Minibinder variants against a bacterial carrier domain-containing protein

Target sequence: MNLIQEKVLVVSVLNWIKERKLPPNCDAADITEEIDLVTDGVLDSMGLVDLLLFVEEQTGRPIDLITVEPKDVCVVKNLCRIALGNQLPKNTDGCEQEEHGRRDVLTAGGQV

Starting binder: QREDREEIIRMRMKIIYEAVRRYRRVRRRLRREGGLSREEIEVVEAILEYLADLFIALIRALRA

In silico complex, binder last:
């Protein structure tokens, strides 16, 4: 399990999205891993659910909707990370930027 | 109280997601076998659309 698998999945998801009918105000160049699938209007409701199912098929892993952060599951980059079971920090300065006051996981020097 | 509401919403999301998965599997099987009337296919499609809309509404509710 590594960043290469995550990046491959992201590319697959972005291609999957681009192969569908995009809204008139959405250019393919705007389809990036940072897109929020709920607020940016790239996919309709069925498209989002279909994407989650597609991702589960690609990884062979279920997405746990009970524990998932709803903002993360809608963002392509974060969705792919969750789907692969990766818990990589988004920033490397201490690995706890999103966790105010927590210091338990490091990415570069704390791989133990 | 708020935590209970979120737990209920998340459980509903899980149930709806599993229902979508099951109805899509049923639809795929029935399309292959060709045993459904036009009306039955339309009902399955309508159920899927409703479930998907509800799923997104629940995500929006968690994010608010």
């Amino acid at each position: 399990m590594n960043l290469i698998q995550e990046k491959v999945l992201v590319v697959s998801v972005l291609n999957w999205i681009k192969e569908r009918k995009l809204p008139p105000n959405c250019d393919a160049a705007d389809i990036t891993e940072e897109i929020d699938l709920v607020t940016d209007g790239v996919l309709d409701s069925m498209g989002l659910v279909d994407l989650l199912l597609f991702v589960e098929e690609q990884t062979g892993r279920p997405i746990d909707l009970i524990t998932v952060e709803p903002k993360d599951v809608c963002v392509v980059k974060n969705l792919c990370r969750i789907a692969l079971g990766n818990q990589l920090p988004k920033n490397t300065d201490g690995c706890e930027q999103e966790e105010h006051g927590r210091r338990d996981v490091l990415t570069a020097g704390g791989q133990v | 109280q708020r935590e209970d509401r979120e737990e209920i919403i998340r459980m509903r999301m899980k149930i709806i997601y599993e229902a979508v998965r099951r109805y899509r599997r049923v639809r795929r099987r029935l399309r292959r076998e060709g045993g459904l009337s036009r009306e039955e296919i339309e009902v399955v499609e309508a159920i899927l659309e409703y479930l998907a809309d509800l799923f997104i509404a629940l995500i929006r509710a968690l994010r608010a």

All structures and effects described here are computed by structure prediction rather than measured, and real binding may differ.

1. According to the structural model, M11L+K14L+L48W+A52F greatly decreases binding, so the starting binder remains the parent, the best design so far. Originally, binder K14 packs against target I66 and A52 against target S45 and M46, while M11 and L48 only graze the surface. The variant has no reliable placement on the target. A phenylalanine may be too large for the space at position 52, but no single change can be blamed.

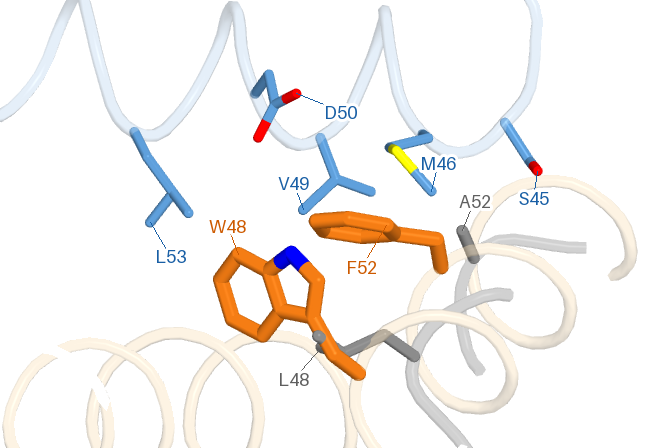
A52F and L48W near target S45, M46 and V49, with old side chains gray, new ones orange and target residues blue. Here and below, any dashes link polar atoms that lie close in one sampled model; the text follows the consensus of the predictions, so the two can differ.

2. What Q1S+I56L+R63M produces is tighter predicted binding, and this variant becomes the parent. In binder helix 2, position 56 keeps target S45 and trades L48 for V38. M63 gives up the arginine's salt bridge to target D36 but retains P70 and adds K71. Position 1 makes no lasting contact either way, and binder I59 loses its packing on target C74. Nonpolar packing may suit this end of the helix, though the changes are not separated.

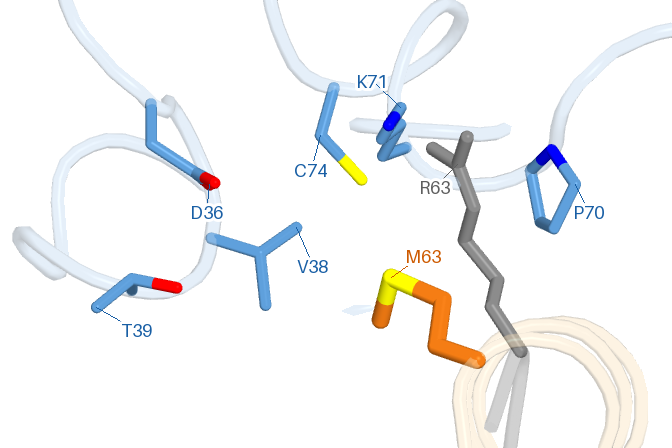
R63M beside target D36, P70 and K71.

3. Carrying E18H+R21M+I47L+F55W, the binder is predicted to be much weaker than the parent, and the model cannot place it with confidence. In the parent, R21 lies against target L53 and pairs with E56, while F55 sits on target V49, L52 and L65. E18 and I47 make no steady contact. Methionine cannot form the salt bridge and tryptophan may crowd the hydrophobic patch, and either could contribute.

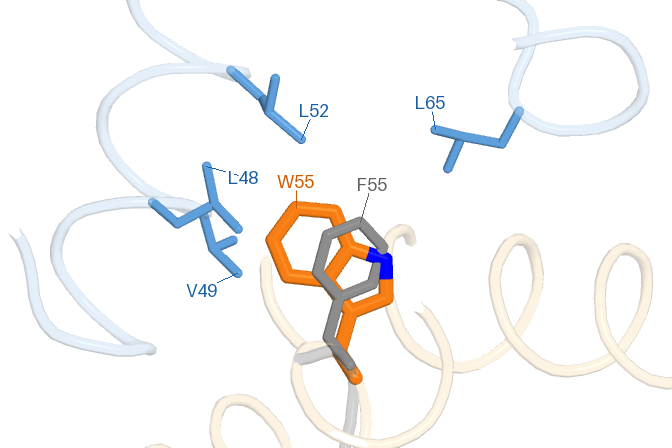
F55W near target V49, L52 and L65, with the variant laid onto the parent's pose.

4. In the structural model, R10F sharply decreases binding. Binder R10, in helix 1, hydrogen-bonds to the backbone of target loop residues L65, I66 and V68 and packs on I66. Phenylalanine rests against target P70 instead, and smaller contacts shift elsewhere. Because the ring cannot donate hydrogen bonds, the likely cause is that the loop's backbone carbonyls lose their partner.

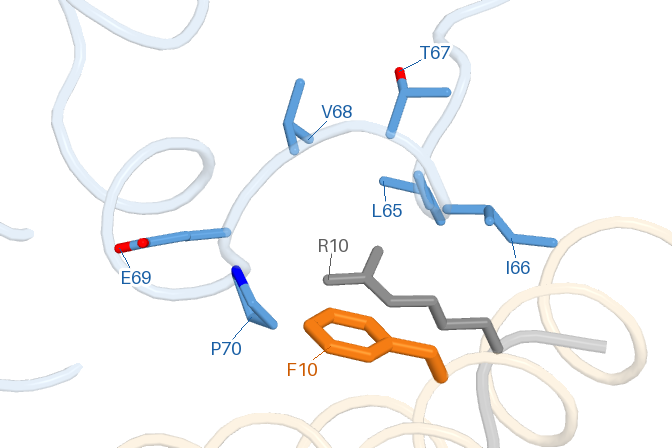
R10F beside the target stretch from L65 to P70.

5. What R10F+E18I+A52F+I59M produces is far weaker predicted binding, with no dependable pose. R10F, already costly alone, again removes the donor to the target loop and may suffice to explain this. The variant therefore says little about the larger side chain at binder position 52, or about E18 and I59, which have little or no target contact in the parent.

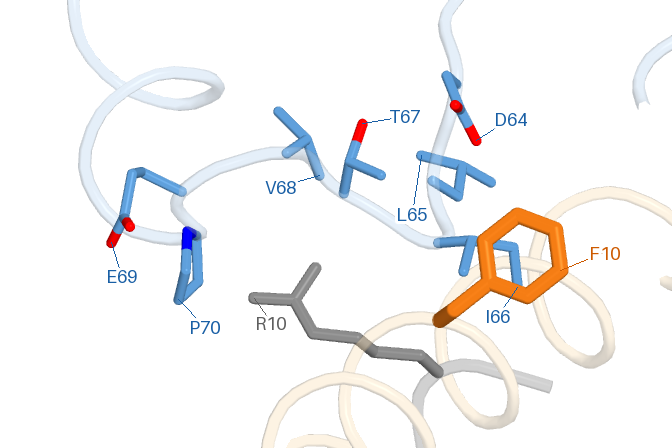
R10F near target L65, I66 and V68, with the variant laid onto the parent's pose.

6. Carrying F55L, the binder is probably about as strong as the parent, which is kept. Leucine holds on to target L65 but loses the ring's packing on V49 and L52. Nearby, binder M13 gains target L65, R21 leaves target L53 and bonds to the backbone of I63, and R24 switches its salt bridge from target D50 to E57. These adjustments may offset the smaller side chain.

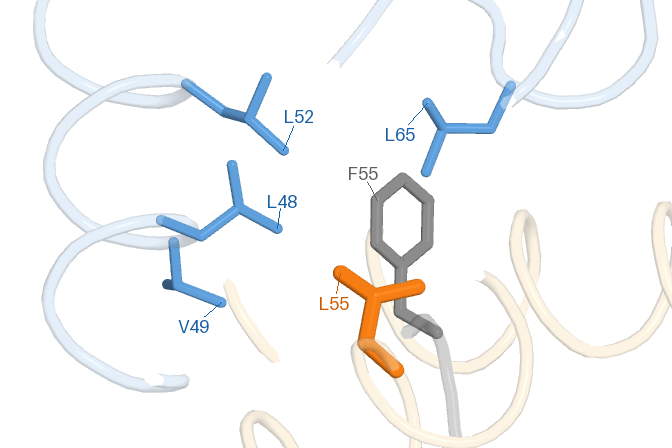
F55L against target V49, L52 and L65.

7. According to the structural model, I59F increases binding, giving a new parent. The isoleucine only brushes target L48, P70 and C74, whereas phenylalanine packs against all of them and V73. Binder M63 also gains target C74, while L56 loses target V38. The ring appears to fill a hydrophobic hollow that the shorter side chain leaves mostly empty.

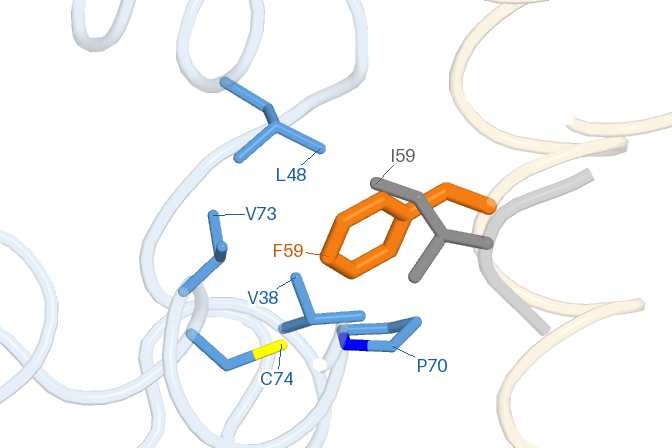
I59F among target L48, P70, V73 and C74.

8. What V20A produces is weaker predicted binding, and valine stays. Binder V20 packs on target V49, which alanine hardly reaches. No other contact changes, so the cost probably comes from uncovering part of this nonpolar patch.

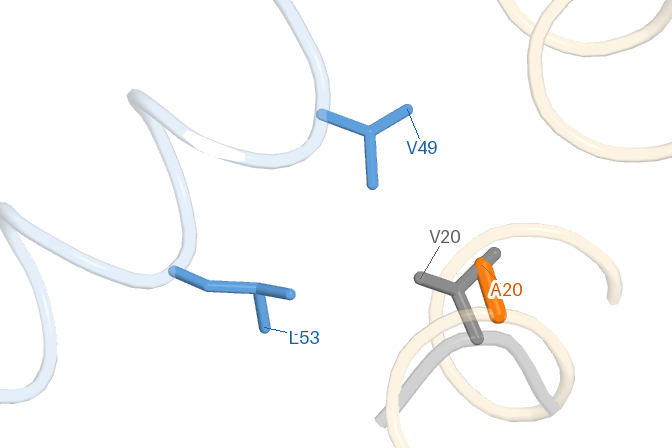
V20A next to target V49 and L53.

9. Carrying E6R+R10K+M11R+L36A, the binder is probably stronger than the parent and replaces it. Binder R6, where glutamate made no steady contact, forms a salt bridge with target E69, as does K10. The lysine also keeps the packing on target I66 and the backbone hydrogen bonds to I66 and V68, though not to L65. Position 11 still only grazes target I66, position 36 remains out of contact, and M63 loses target C74. Positive charge around E69 is a plausible source of the gain, but no change is isolated.

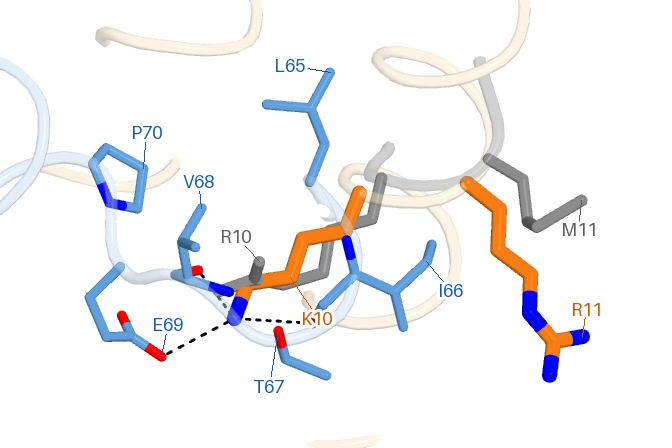
R10K and M11R near target I66, V68 and E69.

10. According to the structural model, D4A+E7A+V20A+F55L leaves binding about unchanged, and the parent stays. Binder positions 4 and 7 have no steady target contact. A20 and L55 only skim the hydrophobic patch around target V49, and K10 and Y17 lose some contacts. New salt bridges, from binder K14 to target D64 and from R24 and R28 to target E57, may compensate, which would explain why the cost of V20A alone does not show here.

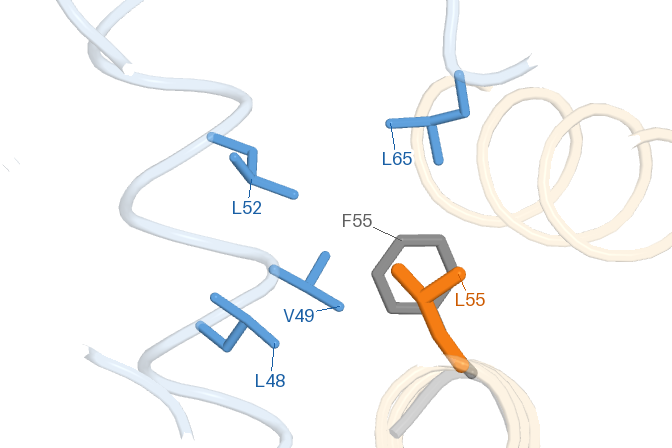
F55L facing target L48, V49, L52 and L65.

11. What K14A produces is essentially unaltered predicted binding, and it is not carried forward. Binder K14 packs on target I66, while alanine makes only glancing contact with L65 and I66. The lysine's packing evidently adds little, perhaps because K10 also covers I66.

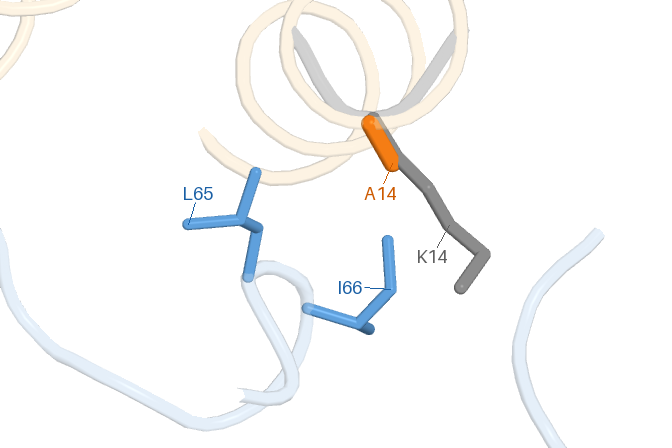
K14A near target L65 and I66, with the old binder laid onto the new pose.

12. Carrying D4E+K14A+L54R, the binder is probably no different in strength from the parent, which is retained. A14 again gives up the packing on target I66. Binder positions 4 and 54 make no steady target contact before or after, consistent with their tolerating these changes.

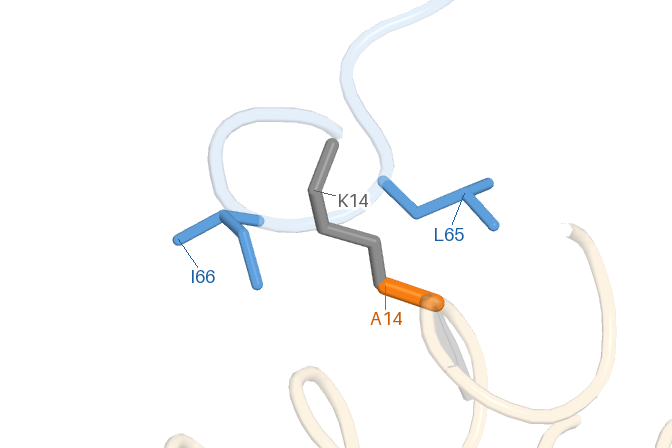
K14A beside target L65 and I66.

13. According to the structural model, D4E+Y50E+F55L decreases binding. L55 loses the ring's packing on target L48, V49, L52 and L65. Binder K10 loses its hydrogen bonds to the target loop and Y17 leaves target V49, despite new contacts from R21, R24 and A52. Positions 4 and 50 do not touch the target. Since F55L and D4E each appear in neutral variants, Y50E or the combination may act indirectly, perhaps by altering how the binder's helices sit.

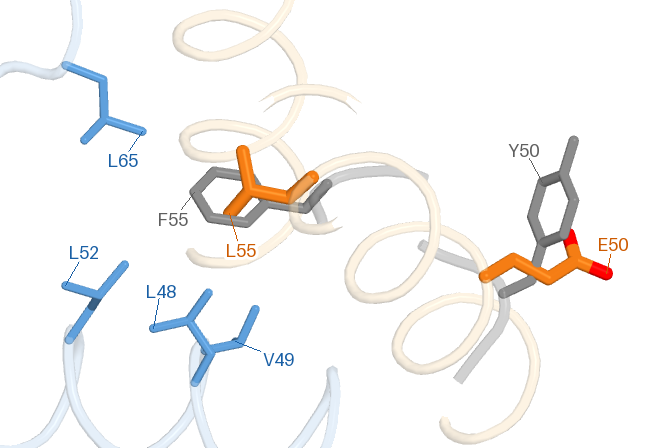
F55L and Y50E, with target L48, V49, L52 and L65.

14. What K10Q+R24F+A52I+D53N produces is much weaker predicted binding, and no convincing complex forms. Glutamine lacks the charge that pairs binder K10 with target E69, and phenylalanine cannot replace R24's salt bridge to target D50. The other changes alter A52, which lies against target S45 and M46, and D53, which hydrogen-bonds to S45. Their separate costs are unknown.

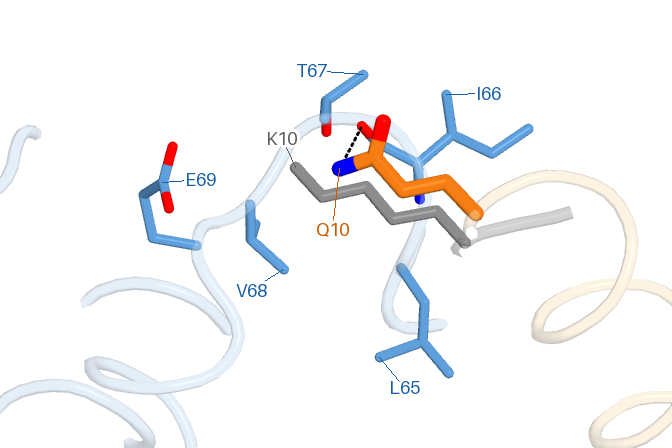
K10Q beside target I66, V68 and E69.

15. Carrying R6K+E49K+L56F+F59E, the binder is expected to be far weaker than the parent. Binder E59 keeps target P70 and C74 but loses V38, L48 and V73, and puts a charge in a hydrophobic hollow, which is probably costly. The salt bridges from binder positions 6 and 10 to target E69 also vanish. F56 adds target D44 and L48 without rescuing the variant, and position 49 still only brushes target M46.

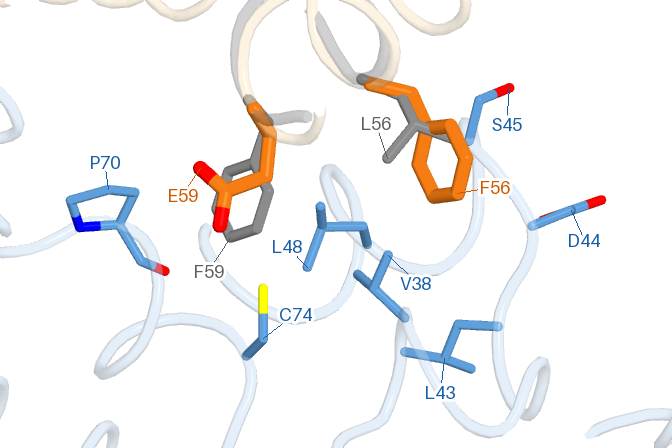
F59E and L56F near target V38, S45, L48, P70 and C74.

16. According to the structural model, Y17F has little effect on binding, and tyrosine is kept. Binder F17 preserves the packing on target V49, L52, L53, E56 and L65, but loses the hydrogen bonds to E56 and to the backbone of L52 and L53. Binder A52 gains target V49. The ring seems to matter more than the hydroxyl, whose bonds may only repay the cost of removing it from water.

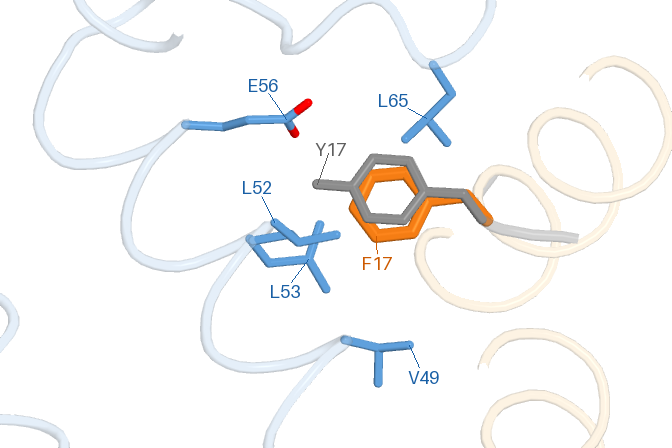
Y17F against target V49, L52, L53, E56 and L65.

17. What M13I produces is weaker predicted binding. Binder I13 packs on target L65, which methionine only grazes. Elsewhere, R60 gains target V38 and M63 gains target C74, while F59 loses V38. The contacts do not clearly explain the decline, although a β-branched residue may fit the helix less well.

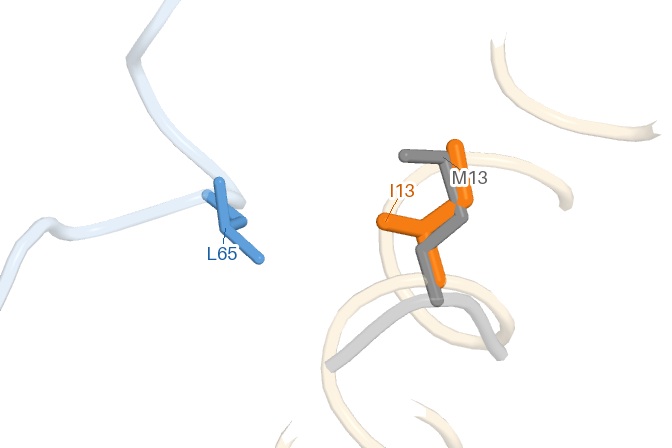
M13I next to target L65.

The best design overall is variant 9, which combines Q1S+I56L+R63M, I59F and E6R+R10K+M11R+L36A. It has a confidently modelled interface and is predicted to bind far better than the starting binder.

Final binder: SREDRREIIKRRMKIIYEAVRRYRRVRRRLRREGGASREEIEVVEAILEYLADLFLALFRALMA

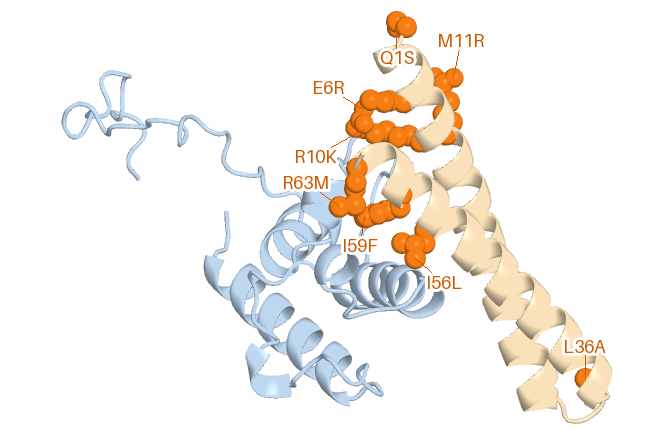
The final complex, with the target pale blue, the binder pale orange and side chains that differ from the start as orange spheres.

The predictions favor a binder that combines hydrophobic packing with a positively charged grip on the target loop. Position 10 suits lysine or arginine, which donate hydrogen bonds to the backbone of target I66 and V68, and K10 with R6 also pairs with target E69. Position 59 favors phenylalanine in the hollow formed by target L48, P70, V73 and C74, with L56 and M63 alongside. The patch around target V49, L52 and L65 is well served by an aromatic ring at 17, valine at 20 and phenylalanine at 55, where leucine is tolerated alone but not in every combination. Binder R21, R24 and D53 pair with target E56, D50 and S45, though none is tested singly, while K14 and the Y17 hydroxyl appear dispensable.

The predictions argue against phenylalanine at 10, isoleucine at 13 and alanine alone at 20. Glutamate at 59, tryptophan at 55 and bulky residues at 52 also look risky, although they appear only alongside other changes.